# Fitting a nanobody to the edge of acylphosphatase

An arginine projects from a helix of bacterial acylphosphatase, offering a binder both a positive charge and a long hydrocarbon stem to lean against. Beside it runs an exposed β-strand with alternating acidic and mostly nonpolar residues. Together they form the site for a nanobody of 125 residues. Every structure and outcome here is a computational prediction, and none is a measurement.

The target sequence is: MSTDGKTIRVVIRGRVQGVSYRAWTKKQADRHGVAGWVRNLPDRTVEALFSGPAEAVDALLAACRRGPFAARVDGIEVSEEAEPAPGAGFNIRA

The starting nanobody is: DVQLVESGGGLVQPGGSLRLSCAASGRTFTILMMGWFRQAPGKAREFVVAINFLGGTSDAVSLEGRFTISRDNAKNTVYLQINSLRPEDTAVYYCASSRFWSRTGYDLPSEYSYWGQGTLVTVSS

This is the structural model for those sequences.
């Protein structure tokens, strides 16, 4: 029995807006069973919340380093989030 | 917050080997990079080697591959294996961790969020 769920806030920098990064991230999150959200920020970064089993969140984070074909990921920052996002599934936010 | 504790330093003879440990505790799941730096007396802190959250490693070319980083995720510990020790390797060795990963910034001290207190390695006969 596992008790090792994980919730992280992530900021992704690089050529990551206008390259289908959010849609790609949602597809990856759905595949890994990770809840949360992803959105563009005004400073041209992408922000996300990943919540789920620790191994699944780690796999999603590894995928985010690669990103979709047209993206170039130059940096990733993580921080701890105290509460999981409410609701199920993974959504793109405005 | 992440706390880092180095151990394994000491006095060794030239040509010897030494293995340093760095145990991480606290919010360790936020760690995206860990690295080793060293500082000899009167010198700037110098990059030695780093490992990222995918297991990829990078080392300082000037150290000629004598320094190898490894990781034991179950123990939240990284190790620095130092081979073919030379007197110029005498320094305080620091473990550092970062909640940032960057493609090219792994050798910059400013990219690391948390630091250990250091462990002294002395190489002399």
């Amino acid at each position: 029995m596992s008790t090792d769920g994980k919730t992280i806030r992530v900021v992704i920098r690089g050529r990551v807006q206008g390259v289908s990064y959010r849609a790609w991230t949602k597809k990856q999150a759905d595949r890994h069973g990770v809840a949360g959200w992803v959105r563009n920020l005004p400073d041209r970064t992408v922000e996300a919340l990943f919540s789920g089993p620790a191994e699944a969140v780690d796999a999603l984070l590894a995928a985010c380093r690669r990103g979709p074909f047209a993206a170039r990921v130059d940096g990733i920052e993580v921080s701890e989030e105290a509460e999981p996002a409410p609701g199920a599934g993974f959504n793109i936010r405005a | 917050d992440v706390q880092l504790v180095e151990s394994g330093g000491g006095l060794v003879q030239p040509g010897g080997s030494l293995r340093l440990s760095c145990a991480a505790s606290g919010r360790t799941f936020t760690i995206l990079m860990m690295g080793w730096f060293r500082q000899a007396p009167g010198k700037a802190r110098e990059f030695v080697v780093a490992i990222n959250f995918l297991g990829g490693t990078s080392d300082a070319v000037s150290l000629e591959g004598r320094f190898t980083i490894s990781r034991d995720n179950a123990k939240n510990t990284v190790y620095l294996q130092i081979n073919s020790l030379r007197p110029e390797d005498t320094a305080v060795y620091y473990c550092a961790s970062s909640r940032f990963w960057s493609r090219t910034g792994y050798d910059l001290p400013s990219e690391y969020s948390y630091w250990g207190q250091g462990t002294l390695v002395t190489v002399s006969s």

Residues are numbered sequentially along each chain, without an antibody numbering scheme. The nanobody's CDR1 loop lies against the target's Ile8 and the stretch from Ile76 to Glu80. CDR2 meets the helix at Leu61, Ala62 and Arg65, while CDR3 forms backbone hydrogen bonds along the strand. Every mutation is made in the binder, on the running best, which begins as the starting design.

## Trial 1: Arg99 to Phe

The binder's Arg99, in CDR3, rests against the target's Glu77, forms a salt bridge with it, and hydrogen-bonds backbone to backbone with Val78. As a result of its mutation to Phe, predicted affinity is neither appreciably gained nor lost. Only the backbone bond remains, which suggests that the salt bridge contributes little. Arg99 stays.

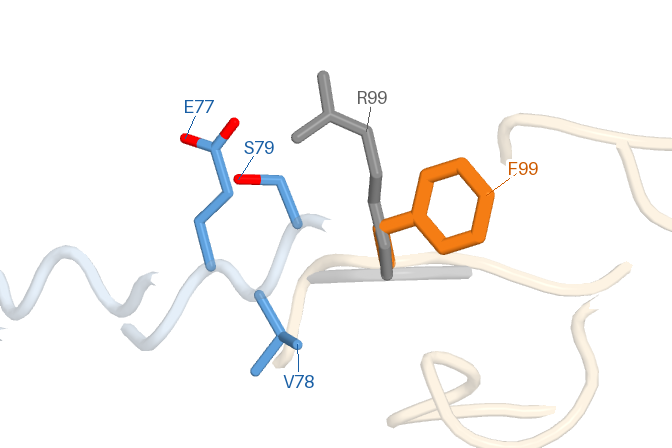
Arg99 to Phe near the target's Glu77, Val78 and Ser79, with the old side chain gray, the new one orange and target residues blue. Throughout, dashed lines are the polar contacts of just the one model drawn; a bond that most other predictions lack is treated as absent in the text.

## Trial 2: Arg103 to Trp

Arg103, also in CDR3, forms a salt bridge with the target's Asp74 and hydrogen bonds with the backbones of Val73 and Asp74. The Trp mutant is classed by prediction as strongly affinity-reducing. It cannot be placed reliably on the target. A rigid, neutral ring probably cannot replace arginine's flexible reach and charge, and Arg103 stays.

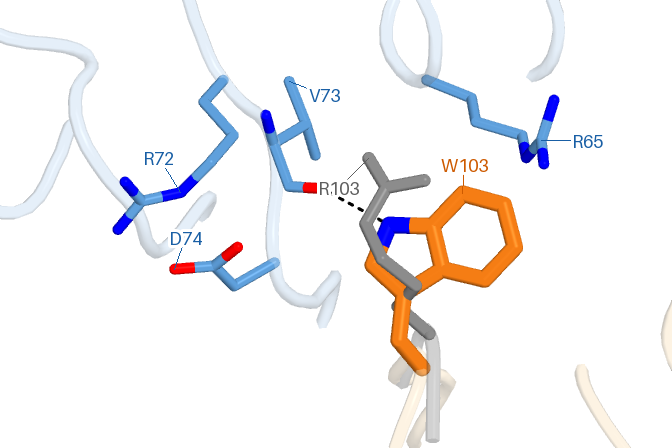
Arg103 to Trp near the target's Arg65, Arg72, Val73 and Asp74.

## Trial 3: Trp101 to Tyr

Trp101 of CDR3 bridges helix and strand, touching the target's Arg65, Val73, Gly75 and Ile76 and bonding to the Ile76 backbone. Per the model, mutating it to Tyr probably lowers affinity sharply. No trustworthy complex emerges. Glycine's lack of a side chain leaves room for a broad ring, and tyrosine may cover too little of that space. Trp101 is retained.

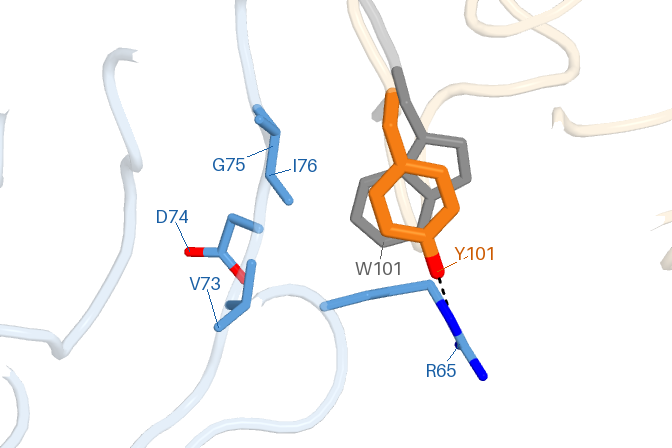
Trp101 to Tyr among the target's Arg65 and Val73 through Ile76.

## Trial 4: Trp101 to Ile

The same tryptophan, lying between the target's Arg65 and Gly75, now becomes Ile. Predicted affinity stands far below that of the running best. The binding position is again uncertain. Isoleucine is hydrophobic but short and branched, so nonpolar character alone seems insufficient. The mutation is dropped.

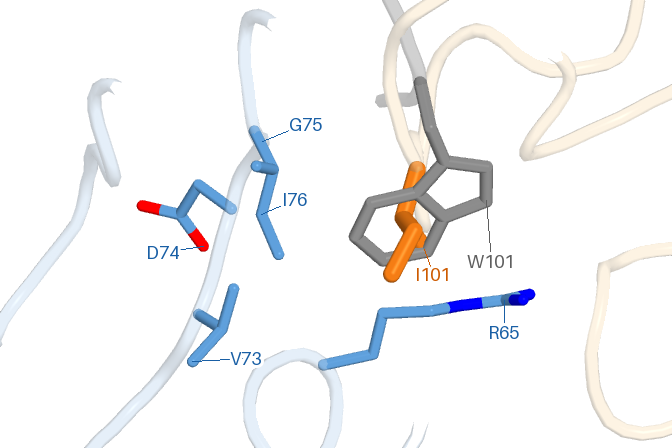
Trp101 to Ile beside the target's Arg65, Gly75 and Ile76.

## Trial 5: Phe29 to His and Arg99 to Lys

Phe29 in CDR1 touches the target's Ile8 and Glu80, while Arg99 pairs with Glu77. If the binder undergoes both mutations, to His and Lys respectively, its complex is expected to form about as readily. His29 keeps Glu80 and trades Ile8 for Lys6. Lys99 preserves the salt bridge and the backbone bond to Val78. Both replacements appear tolerable, although opposing effects could cancel. Neither is carried forward.

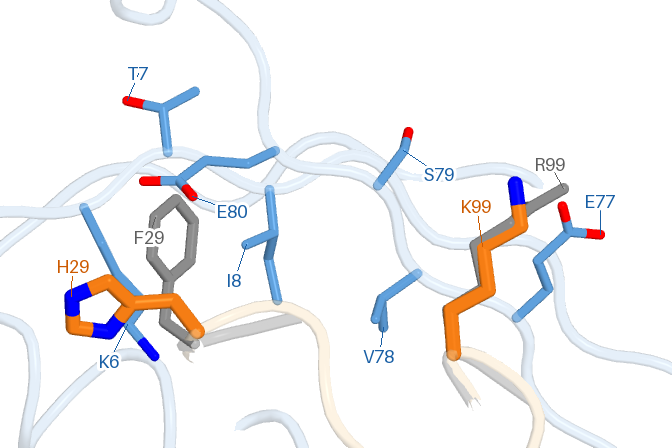
Phe29 to His and Arg99 to Lys near the target's Lys6, Ile8, Glu77 and Glu80.

## Trial 6: Phe53 to Trp

Phe53 in CDR2 sits against Leu61 and Arg65 on the target's helix. With its mutation to Trp, predicted affinity is gained. The larger ring keeps those partners and reaches the target's Ile76, while the binder's Trp101 adds contact with Asp74. Fuller packing between helix and strand is the likely reason. This design becomes the running best.

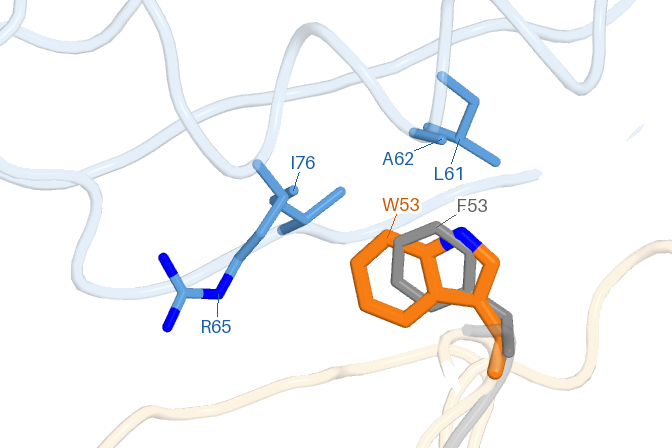
Phe53 to Trp near the target's Leu61, Ala62, Arg65 and Ile76.

## Trial 7: Trp101 to Thr

Trp101 now touches the target's Arg65 and the whole stretch from Val73 to Ile76. The prediction classes its Thr mutant as strongly affinity-reducing. No dependable arrangement is found. Threonine suits β-strands, but presumably leaves most of the ring's space empty. Trp101 stays.

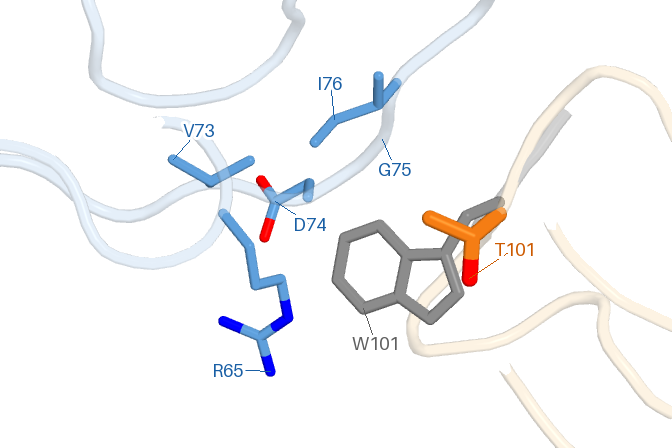
Trp101 to Thr, laid onto the earlier design's pose, with the target's Arg65 and Val73 through Ile76.

## Trial 8: Trp101 to Phe and Ser102 to Ile

Trp101 spans helix and strand, whereas its neighbor Ser102 only grazes the target's Arg13, Asp74 and Gly75. Per the model, mutating them to Phe and Ile probably lowers affinity greatly. The complex cannot be modelled with confidence. Losing tryptophan could suffice, given the earlier trials, but the effect of Ile102 is not isolated. Both mutations are discarded.

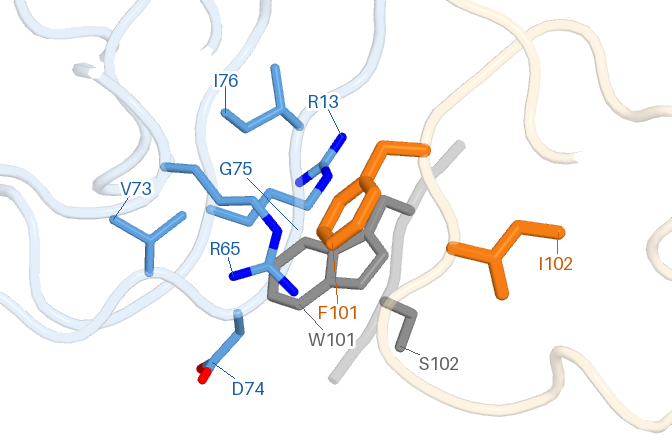
Trp101 to Phe and Ser102 to Ile near the target's Arg13, Arg65, Asp74 and Gly75.

## Trial 9: Arg99 to Asn

In the running best, Arg99 leans on the target's Glu77, now without a salt bridge, and keeps its backbone bond to Val78. After its mutation to Asn, computed affinity stands above that of the running best. Asn99 retains the backbone bond, and its side chain also hydrogen-bonds to the Val78 backbone. A short amide seems well placed to satisfy this strand edge, which may matter more than charge. Asn99 is carried forward.

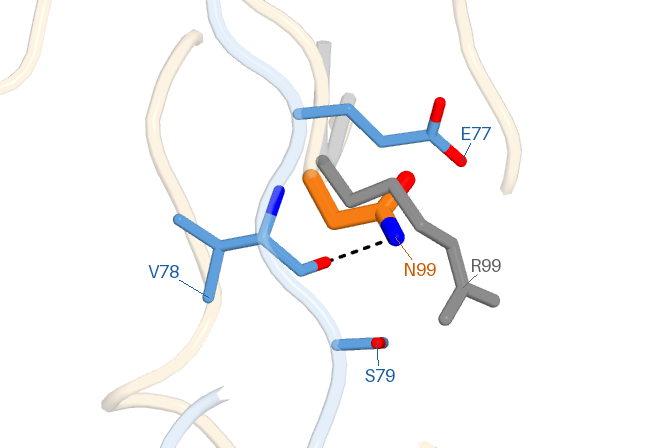
Arg99 to Asn beside the target's Glu77, Val78 and Ser79.

## Trial 10: Arg27 to Pro and Arg103 to Pro

Arg27 in CDR1 forms a salt bridge with the target's Glu80. Arg103 holds Val73 and Asp74, despite the nearby positive charges of the target's Arg65 and Arg72. If both become Pro, the complex is predicted to form far less readily. The binder has no convincing placement. Proline removes charge, restricts the loop and lacks a backbone NH, so either mutation could be responsible. Neither is kept.

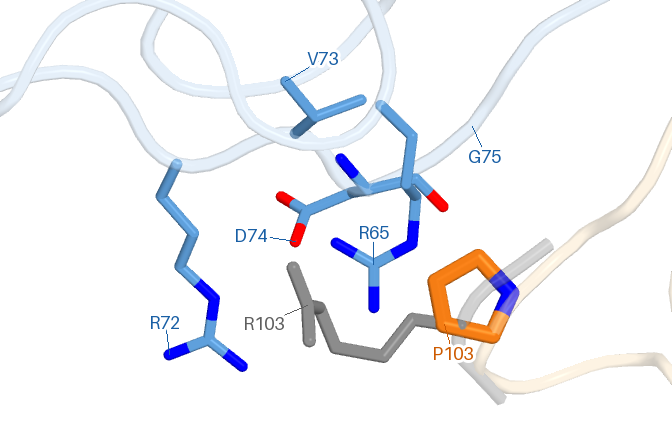
Arg103 to Pro, laid onto the earlier design's pose, with the target's Arg65, Arg72, Val73 and Asp74.

## Trial 11: Phe29 to Trp and Trp101 to Ile

Phe29 now contacts the target's Lys6, Ile8 and Glu80, and Trp101 still covers the area around Gly75. As a result of mutating them to Trp and Ile respectively, much predicted affinity is lost. The complex is unresolved. Ile101 alone had the same effect earlier, so little can be learned about Trp29. The running best is unchanged.

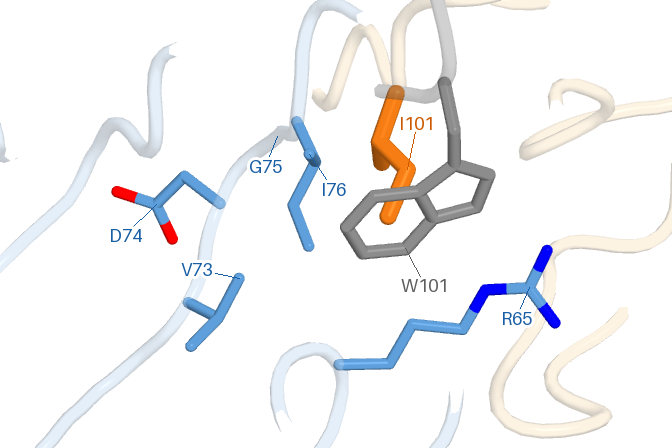
Trp101 to Ile with the target's Arg65 and Val73 through Ile76.

## Trial 12: Leu32 to Ser

Leu32 in CDR1 nestles against the target's Ile76 and Val78. The Ser mutant falls in the strongly affinity-reducing class by prediction, and its position on the target is unclear. A small hydroxyl side chain probably leaves this hydrophobic patch poorly covered. Leu32 stays.

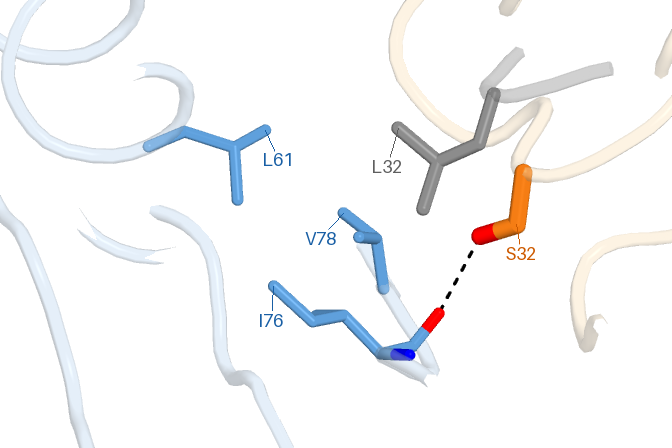
Leu32 to Ser near the target's Leu61, Ile76 and Val78.

## Trial 13: Arg103 to Glu

Arg103 pairs with the target's Asp74 and bonds to the Val73 backbone, close to Arg65 and Arg72. Per the model, reversing its charge with Glu probably lowers affinity. Glu103 keeps the backbone bond to Asp74 and forms a salt bridge with Arg65, but loses the Asp74 salt bridge and the Val73 bond. Arginine's own contacts, which Trp and Pro cannot supply either, apparently outweigh the nearby repulsion. Arg103 is retained.

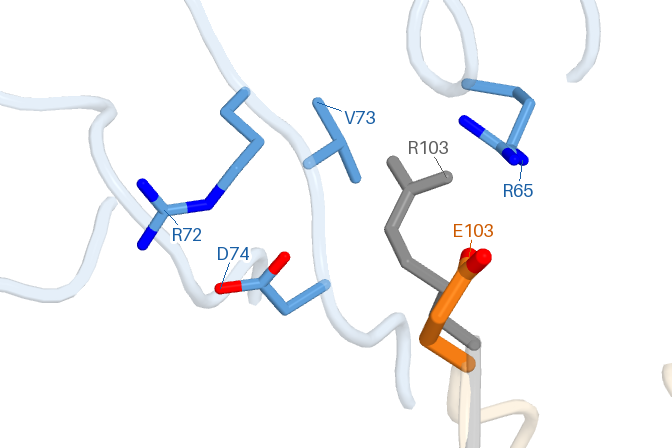
Arg103 to Glu among the target's Arg65, Arg72, Val73 and Asp74.

## Trial 14: Asn99 to Trp

Asn99 grips the target's Val78 backbone through both its main chain and its side chain. After mutation to Trp, expected affinity stands far below that of the running best. No reliable complex is obtained. The amide's bond is necessarily gone, but Phe was tolerated without it, so tryptophan's greater bulk may also interfere. Asn99 stays.

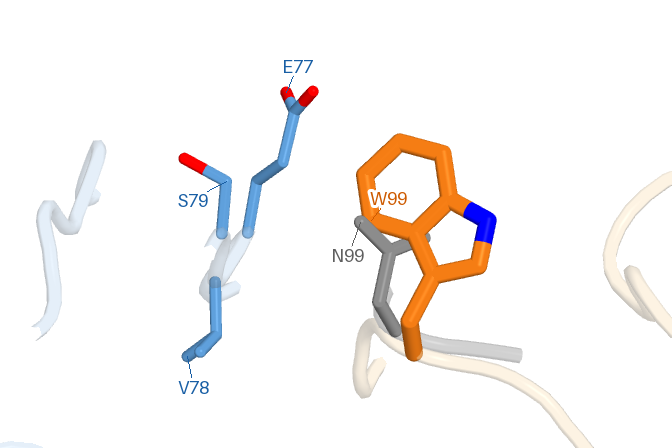
Asn99 to Trp beside the target's Glu77, Val78 and Ser79.

## Trial 15: Thr30 to Leu and Pro109 to Leu

Thr30 in CDR1 touches the target's Val78, while Pro109 in CDR3 has no consistent target partner. If both become Leu, the complex is predicted to form more readily. Leu30 extends across Val78, Ser79 and Glu80, and the binder's Phe100 gains contact with the target's Arg13. Leu109 stays clear of the target. Wider coverage of the strand is a plausible explanation, but so is a change in the CDR3 loop's shape, and neither mutation is tested alone. Both are carried forward.

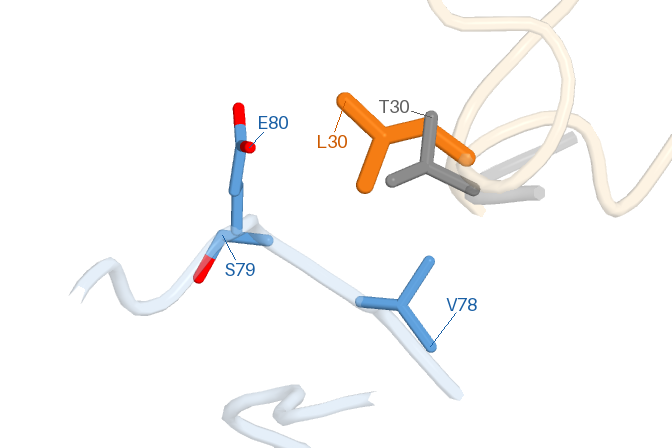
Thr30 to Leu along the target's Val78, Ser79 and Glu80.

## Trial 16: Phe100 to Arg

Phe100 in CDR3 lies against the target's Arg13, Gly75, Ile76 and Glu77. As a result of its mutation to Arg, modelled affinity is gained. Arg100 touches only Glu77, so the contacts do not explain the gain. A positive charge may suit this acidic strand, although no salt bridge appears. Arg100 is kept.

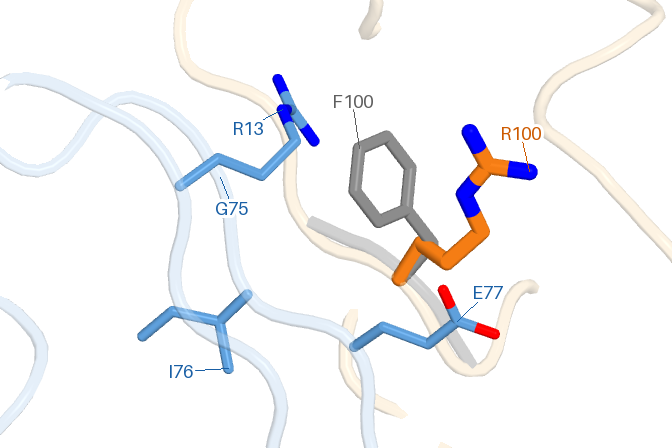
Phe100 to Arg near the target's Arg13, Gly75, Ile76 and Glu77.

## The overall best design

The design from trial 16 is the overall best, combining Leu30, Trp53, Asn99, Arg100 and Leu109. Its predicted binding is far better than that of the starting nanobody, and its interface is modelled with confidence.

Its sequence is: DVQLVESGGGLVQPGGSLRLSCAASGRTFLILMMGWFRQAPGKAREFVVAINWLGGTSDAVSLEGRFTISRDNAKNTVYLQINSLRPEDTAVYYCASSNRWSRTGYDLLSEYSYWGQGTLVTVSS

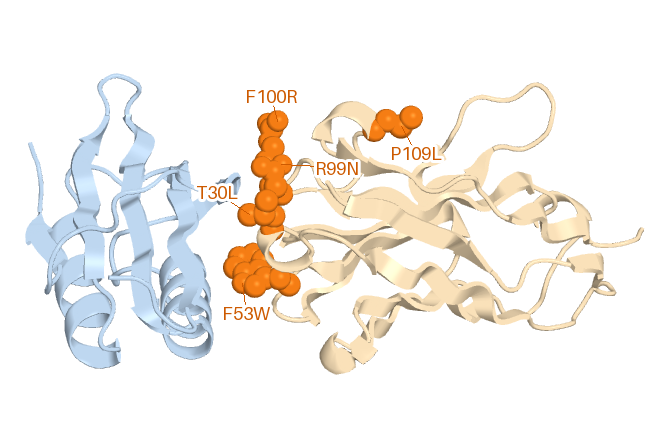
The final complex, with the target pale blue, the binder pale orange and side chains that differ from the start as orange spheres.

## What this target wants from a binder

The predictions favor a CDR3 that pairs with the target's backbone at Asp74, Ile76 and Val78. Along it, they favor tryptophan at binder position 101 over Gly75, arginine at 103 for Val73 and Asp74, and a short amide at 99 for the Val78 backbone. At 100, beside Glu77, arginine is preferred to phenylalanine.

Around that core, they favor nonpolar coverage: Trp53 against the target's Leu61, Arg65 and Ile76, and Leu32 against Ile76 and Val78. Leu30 is supported only together with Leu109. The binder's Arg27, Phe29 and Leu54 also make contact, but their individual importance is untested.

The predictions argue against smaller side chains at 101, serine at 32, tryptophan at 99, and tryptophan or glutamate at 103. Here they appear to reward a close fit and backbone hydrogen bonds more consistently than bulk or a salt bridge alone.